User: How does a helical binder grip a largely greasy patch of strands and loops without burying polar groups that lack partners? The target is an outer membrane protein beta-barrel domain-containing protein from Capnocytophaga.

Target sequence: MKIFLTISLSIICLHASSQTLKHIAERSAIDIGYDYLGRNSLGVGLNYNLPINEYNWHGYNVGLGIRYFKGENNVHLFVPEAKISYRYYGLLFAVHTSTKNFAPIVGLSFMNCFHLYSGYSFAFEEDKNQLKGIIFGIKLFISGKNSQFYDRLKIGF

Starting minibinder: FKEEVFKMAAVMRFQVSLLEALVEQLAENGDEAAEELEEEVEEIKEGIDRVEEMAENDESPDDILREINRVFFSSFYAYLVAFSRQ

Predicted structure:
Amino acid sequence: MKIFLTISLSIICLHASSQTLKHIAERSAIDIGYDYLGRNSLGVGLNYNLPINEYNWHGYNVGLGIRYFKGENNVHLFVPEAKISYRYYGLLFAVHTSTKNFAPIVGLSFMNCFHLYSGYSFAFEEDKNQLKGIIFGIKLFISGKNSQFYDRLKIGF
Amino acid sequence: FKEEVFKMAAVMRFQVSLLEALVEQLAENGDEAAEELEEEVEEIKEGIDRVEEMAENDESPDDILREINRVFFSSFYAYLVAFSRQ
Repeated sequence: MKIFLTISLSIICLHASSQTLKHIAERSAIDIGYDYLGRNSLGVGLNYNLPINEYNWHGYNVGLGIRYFKGENNVHLFVPEAKISYRYYGLLFAVHTSTKNFAPIVGLSFMNCFHLYSGYSFAFEEDKNQLKGIIFGIKLFISGKNSQFYDRLKIGF
Repeated sequence: FKEEVFKMAAVMRFQVSLLEALVEQLAENGDEAAEELEEEVEEIKEGIDRVEEMAENDESPDDILREINRVFFSSFYAYLVAFSRQ
């Protein structure tokens, strides 16, 4: 009796965890982006979408990533970054921050597939390897086959 | 749904007005792409008008969404072309 109940509960928990991972994966996307902020940089990240309305035309993205750039003496630098963005029907408002900077961002979102944005990066420390100044950036979001990360493309799904 | 579509149309009009300013800058610089982009801007504006008209006439939500998506991707393409000329 107890062994069968334990096995049954274990199977149910494994199934529930698999469904949770599926839901998380469907709202997740990888980003690849270019930012100019005093220097050229490339970023990659992992993002999660939190919709406000059922069409996901209004919502948040939260993300973590790595930003690569060349510093003084052509040294390759990799810095971790965190991103929070808010979308309002194609308008984009965001904060990008890393171990080196804090950057308020404004821009445009095209179906949460592409972001075009500008802003200003405030460096935490003024040094030769800083990320500071006016930002221009573009970002591409890549999500899975059954994605719910992008803006809704049709009613009923 | 209709209220949400009108909000979307308002944002799309803002996006195309910014694009129009970029195209005007290209035209002032004599860039050849400006004429093509001016045509694209007008097509985008017509698409936005169609979205609002479809919503007023209570057309199928799927058809309205298709038109919204078309307008957004047309706008993104035009932005990419305009920036490539900078």

Reply: Nothing here is assayed; all structures and binding effects are computed. The binder's first helix lies against target W57, Y89 and L91, while its third reaches target F110, F114 and L116. Each mutant is built on and compared with the incumbent, the best design so far. Substitutions always refer to the binder.

User: What happens to binding with Q15R/S75L/Y79F? In helix 1, Q15 hydrogen-bonds to the target's G90 backbone and touches L108. In helix 3, S75 grazes target F110, and Y79 meets target L108, F110 and L116.

Reply: Predicted binding gets weaker. R15 bonds to the target's S109 backbone instead, and L75 still only grazes F110. Binder F79 and F76 both lose target L116, so thinner packing may contribute, though no substitution can be singled out.

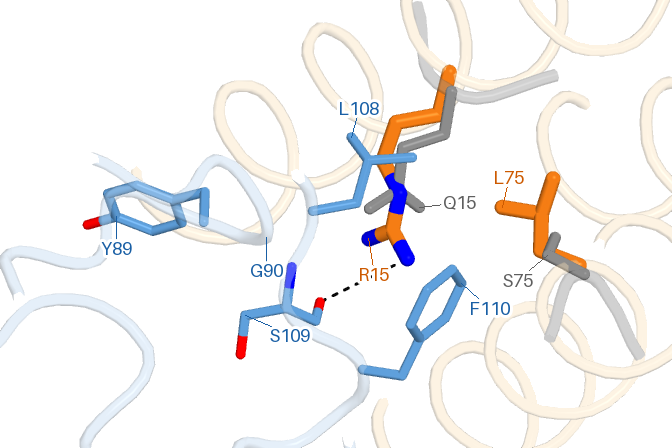
Q15R and S75L near target G90, S109 and F110, with old side chains gray, new ones orange and target residues blue. These views use one predicted model apiece and draw its polar contacts as dashes; a bond that most other predictions lack is treated as absent in the text.

User: Does E4D/N69D/F73Q improve binding? E4, in helix 1, hydrogen-bonds to target N53 and Y89 and rests on W57. Helix 3's N69 and F73 brush target M111.

Reply: No, it is predicted to bind worse, with no reliable placement. Added polarity near a greasy surface might be responsible, but there are no contacts to check.

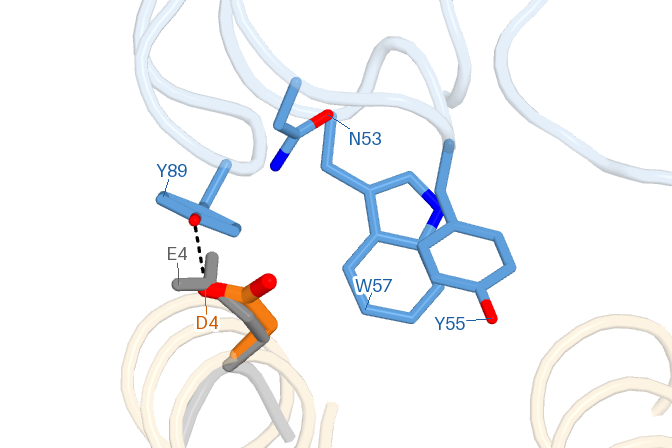
E4D with target N53, W57 and Y89.

User: Is E4N/F73L/Y79P worth pursuing? It alters hydrogen-bonding E4, peripheral F73, and Y79, which covers target L108, F110 and L116.

Reply: No, modelled binding is far worse, and the docking is uncertain. Proline lacks the backbone NH a helix needs, making P79 a plausible but unproven culprit.

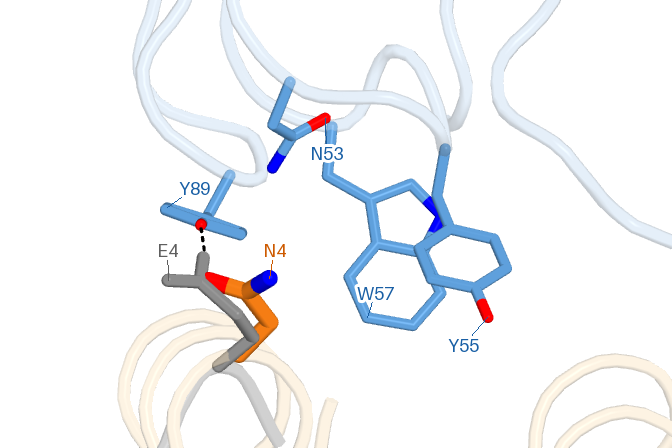
E4N with target N53, W57 and Y89.

User: Should F1I/I68Y/F76Y keep, gain or lose binding? Terminal F1 touches target Y55, W57 and I155. On helix 3, I68 skims target W57, and F76 sits against target F110, F114 and L116.

Reply: It is expected to lose a great deal. No trustworthy complex emerges, so crowding by the tyrosines is only a guess.

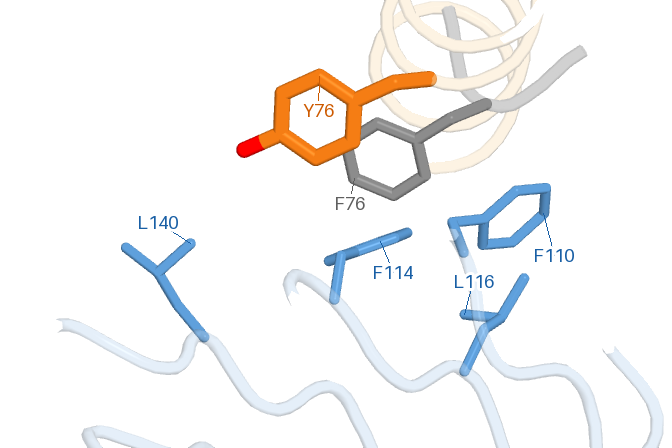
F76Y with target F110, F114 and L116.

User: Is binding impaired by N69Q? N69 lies just within reach of target M111 and L153.

Reply: No, it is preserved in the prediction. The longer Q69 reaches M111, and binder F73 settles against target F114, apparently too little to matter. The starting design remains the incumbent.

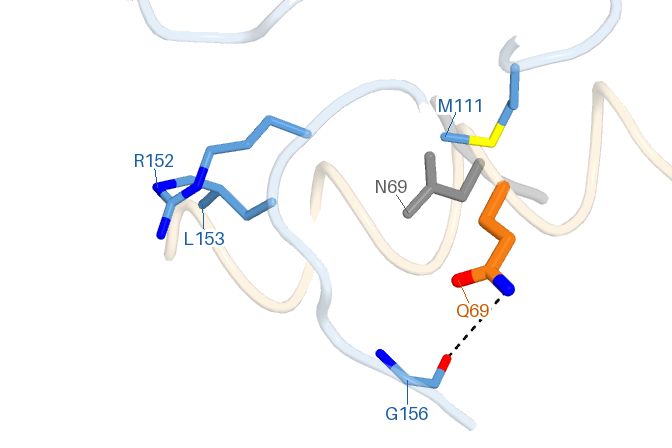
N69Q with target M111 and L153.

User: How does M8V/V11L/F83Y affect recognition? In helix 1, M8 contacts target W57 and Y89, and V11 nestles against target Y88 through L91. F83, late in helix 3, meets target L116.

Reply: Predicted recognition suffers, and the binder's position is unresolved. Shortening M8 while enlarging V11 could spoil the fit of helix 1.

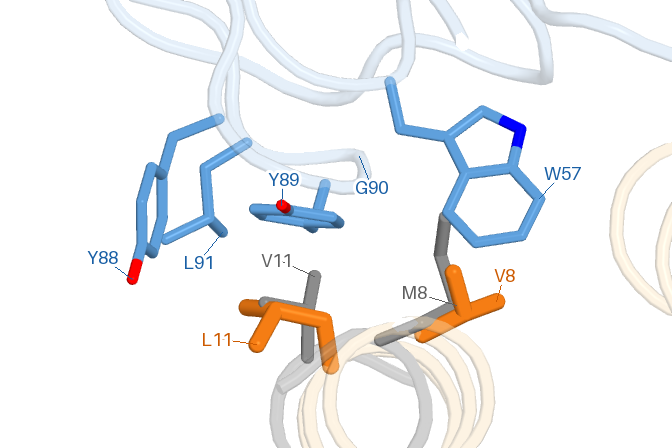
V11L and M8V with target W57, Y88, Y89 and L91.

User: What if we go with E4R/V11F/F76W? That changes the hydrogen-bonding partner of target Y89, the valine beside target G90, and the ring on target F114.

Reply: Computed binding gets much weaker, without a dependable pose. Charge reversal and extra bulk at closely packed positions are both possible causes.

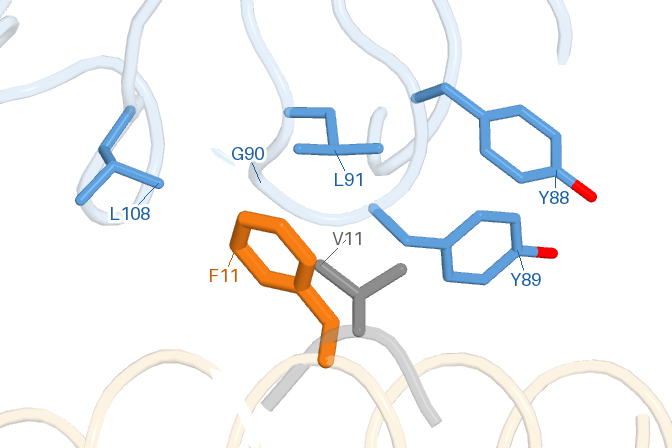
V11F with target Y88, Y89, G90 and L91.

User: Does E4S/F73L/L80D bind better? E4 bonds to target N53 and Y89, while F73 and helix 3's L80 lightly touch target M111 and I138, respectively.

Reply: No, the prediction is far worse and gives no credible arrangement. Serine may be too short for those bonds, and aspartate probably suits the greasy strands poorly.

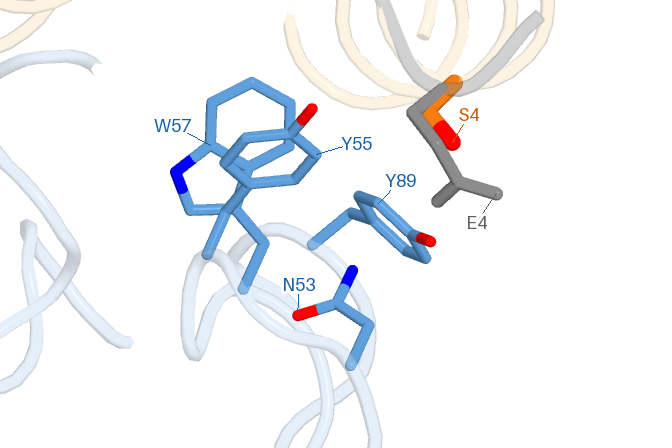
E4S, overlaid on the incumbent's pose, with target N53, W57 and Y89.

User: Is E4D/Q15R/F72E worth pursuing? E4 and Q15 supply helix 1's hydrogen bonds, and helix 3's F72 covers target G90, F110 and M111.

Reply: Yes, it is predicted to bind better and becomes the incumbent. D4 keeps target W57 and the bond to Y89, though not N53. R15 bonds to the target's S109 backbone and lies against L108 and F110, while E72 bonds to its M111 backbone. Pairing with exposed backbone plausibly helps anchor both helices. E4D and Q15R each appeared in a weaker mutant, so context evidently matters.

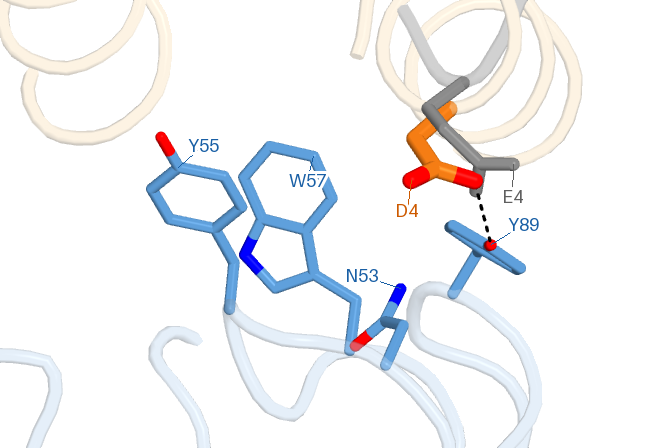
E4D with target N53, W57 and Y89.

User: Would F73L alone keep, gain or lose binding? F73 now rests on target M111.

Reply: It is predicted to keep it, and the incumbent stays. Leucine makes the same contact, suggesting the ring is dispensable and that the earlier losses involving F73L came from its companions.

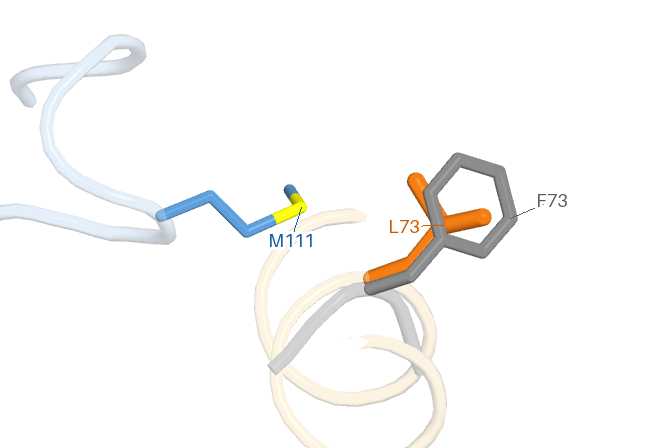
F73L with target M111.

User: Is binding impaired by F1W/R15L/N69W? F1 touches target Y55, R15 bonds to target S109, and N69 contacts target L153.

Reply: Yes, severely in the model. The binder shifts: W1 keeps Y55, L15 meets target L91 and L108, and W69 meets target F110 and M111. The backbone bonds from binder positions 15 and 72 both disappear, and the new greasy contacts seemingly cannot compensate.

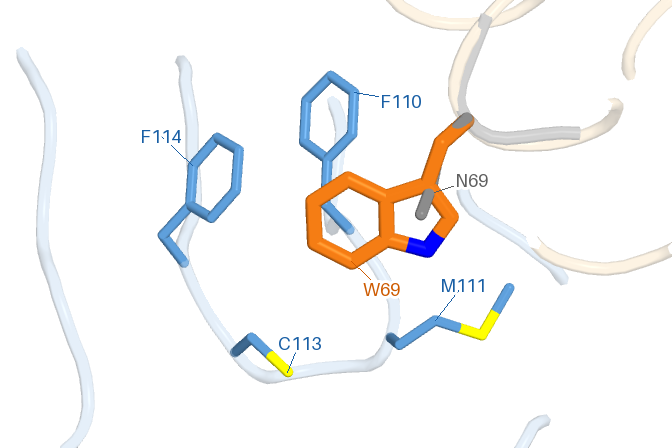
N69W with target F110, M111 and F114, the old binder overlaid on the new pose.

User: What does M8P/D62K/L65F do to recognition? M8 lies on target W57 and Y89. In helix 3, D62 has no lasting contact, and L65 touches target Y55 and W57.

Reply: Recognition is predicted to suffer. P8 retains its partners and K62 finds none, but F65 moves to target R152, L153 and I155, and binder D4 loses its packing against Y89. Proline may distort helix 1.

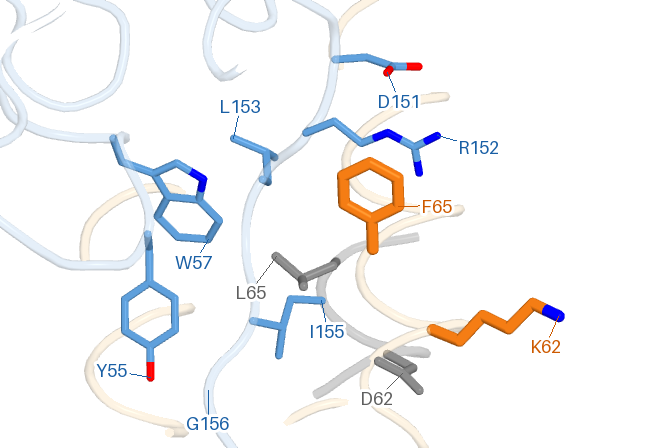
L65F and D62K with target Y55, W57, R152, L153 and I155.

User: What happens with E59D/L65F/F83L? Loop residue E59 makes no persistent contact, L65 lies on target Y55 and W57, and F83 on target L116 and F136.

Reply: Predicted binding is roughly unchanged, so the incumbent holds. D59 stays free, and L83 keeps only F136. F65 retains Y55 and W57 this time, so phenylalanine appears acceptable there.

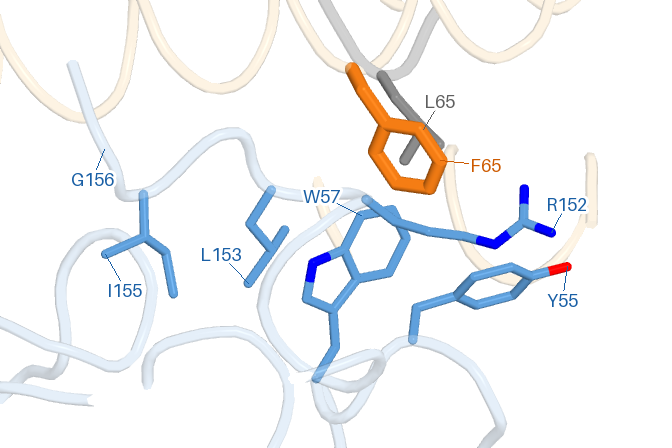
L65F with target Y55 and W57.

User: Does L65K/S75A/F76Y improve binding? L65 contacts target Y55 and W57, S75 now sits on target F110, and F76 spans target F110, F114 and L116.

Reply: No, it is expected to bind worse. A75 and Y76 keep their partners, but K65 loses W57. A charge replacing hydrophobic packing is a likely cost, though the tyrosine hydroxyl could also hurt.

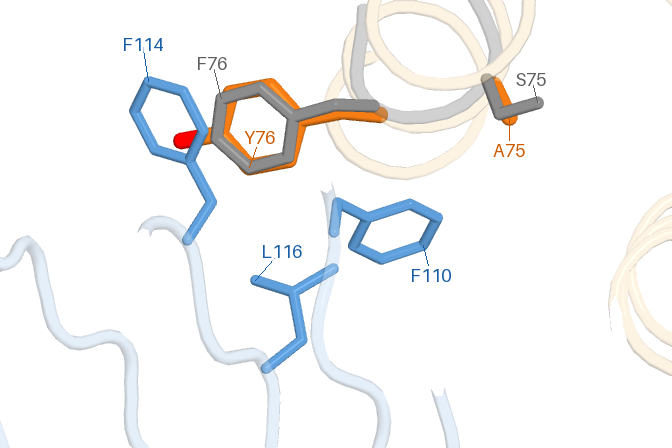
F76Y and S75A with target F110, F114 and L116.

User: Is F1M/P61L/Y79F worth pursuing? F1 touches target Y55, P61 in early helix 3 has no regular partner now, and Y79 covers target L108, F110 and L116.

Reply: Yes, modelled binding improves, making this the incumbent. M1 and F79 preserve those contacts, and L61 gains Y55. Extra cover on that ring, or shedding a hydroxyl amid nonpolar residues, could explain it.

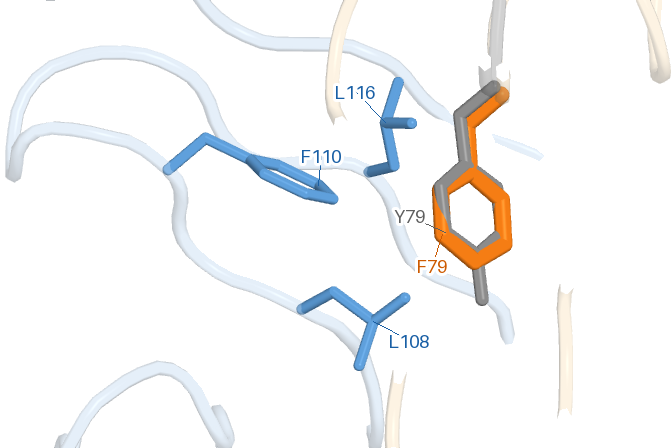
Y79F with target L108, F110 and L116.

User: Should L65I keep, gain or lose binding? L65 currently meets target W57 and R152.

Reply: The model expects it to keep binding, leaving the incumbent in place. I65 touches target Y55 and W57; hydrophobic character seems to matter more here than exact shape.

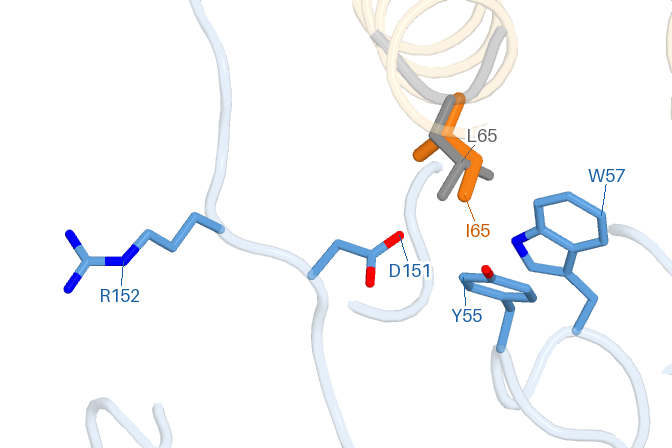
L65I with target Y55, W57 and R152.

User: Is binding impaired by S75L? The serine sits against target F110.

Reply: Not at all; predicted binding is enhanced, and L75 joins the incumbent. Leucine probably covers F110 better than a small polar side chain does. Binder L80 gains target L116, while R15 trades packing on F110 for G90. Q15R, S75L and Y79F lost together on the starting design yet now coexist, perhaps helped by intervening substitutions such as F72E.

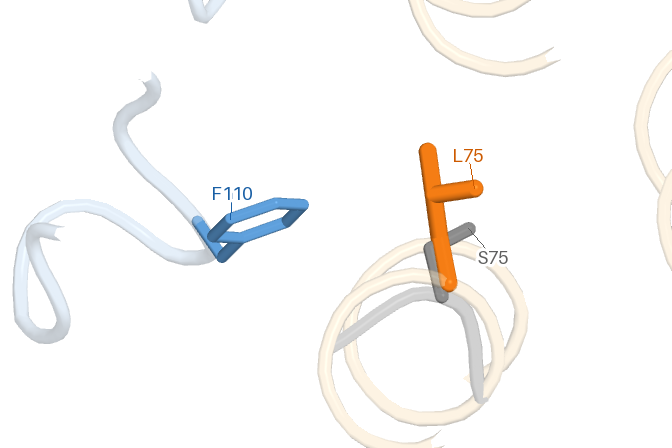
S75L with target F110.

User: How does D4E/R15Q/F73M affect recognition? D4 touches target Y55 and W57 and bonds to Y89, R15 bonds to target S109, and F73 rests on target M111.

Reply: Computed recognition looks essentially the same, so these are not kept. E4 retains only Y89, Q15 bonds to the target's G90 backbone, and M73 keeps M111. The original polar residues apparently serve about as well, hinting that F72E mattered in the earlier gain, though it is never tested alone.

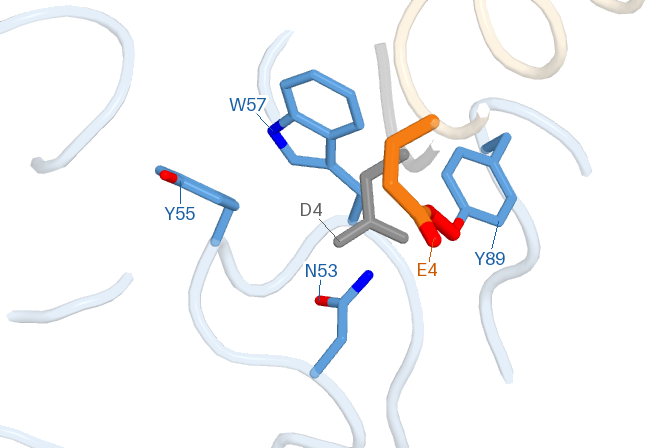
D4E with target Y55, W57 and Y89.

User: Which design is best overall, and what does this target want?

Reply: The best carries F1M/E4D/Q15R/P61L/F72E/S75L/Y79F. It is predicted to bind far better than the start, with a confidently modelled interface.

Final sequence: MKEDVFKMAAVMRFRVSLLEALVEQLAENGDEAAEELEEEVEEIKEGIDRVEEMAENDESLDDILREINRVEFSLFYAFLVAFSRQ

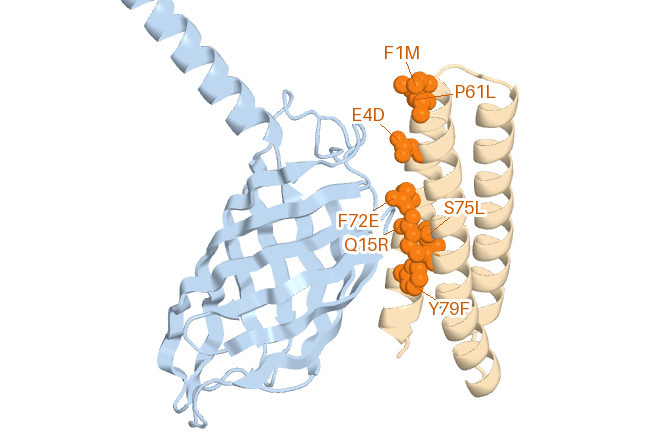
The final complex, with the target pale blue, the binder pale orange and changed side chains as orange spheres.

The predictions favor broad hydrophobic coverage with well-placed hydrogen bonds. Binder M8, V11, L61 and L65 cover the target's Y55, W57 and Y88 to L91 region. Binder L75, F76, F79 and F83 cover target L108, F110, F114 and L116, with leucine at 75 the only isolated gain.

For hydrogen bonds, they favor aspartate or glutamate at binder position 4 for target Y89, arginine or glutamine at 15 for the target's backbone, and glutamate at 72 for its M111 backbone. Binder positions 65 and 73 accept several hydrophobic shapes.

They disfavor introducing proline within the helices, charge at 65 or 80, larger residues at 11 or 76, and leucine at 15, though each of these warnings rests on mutants with several substitutions.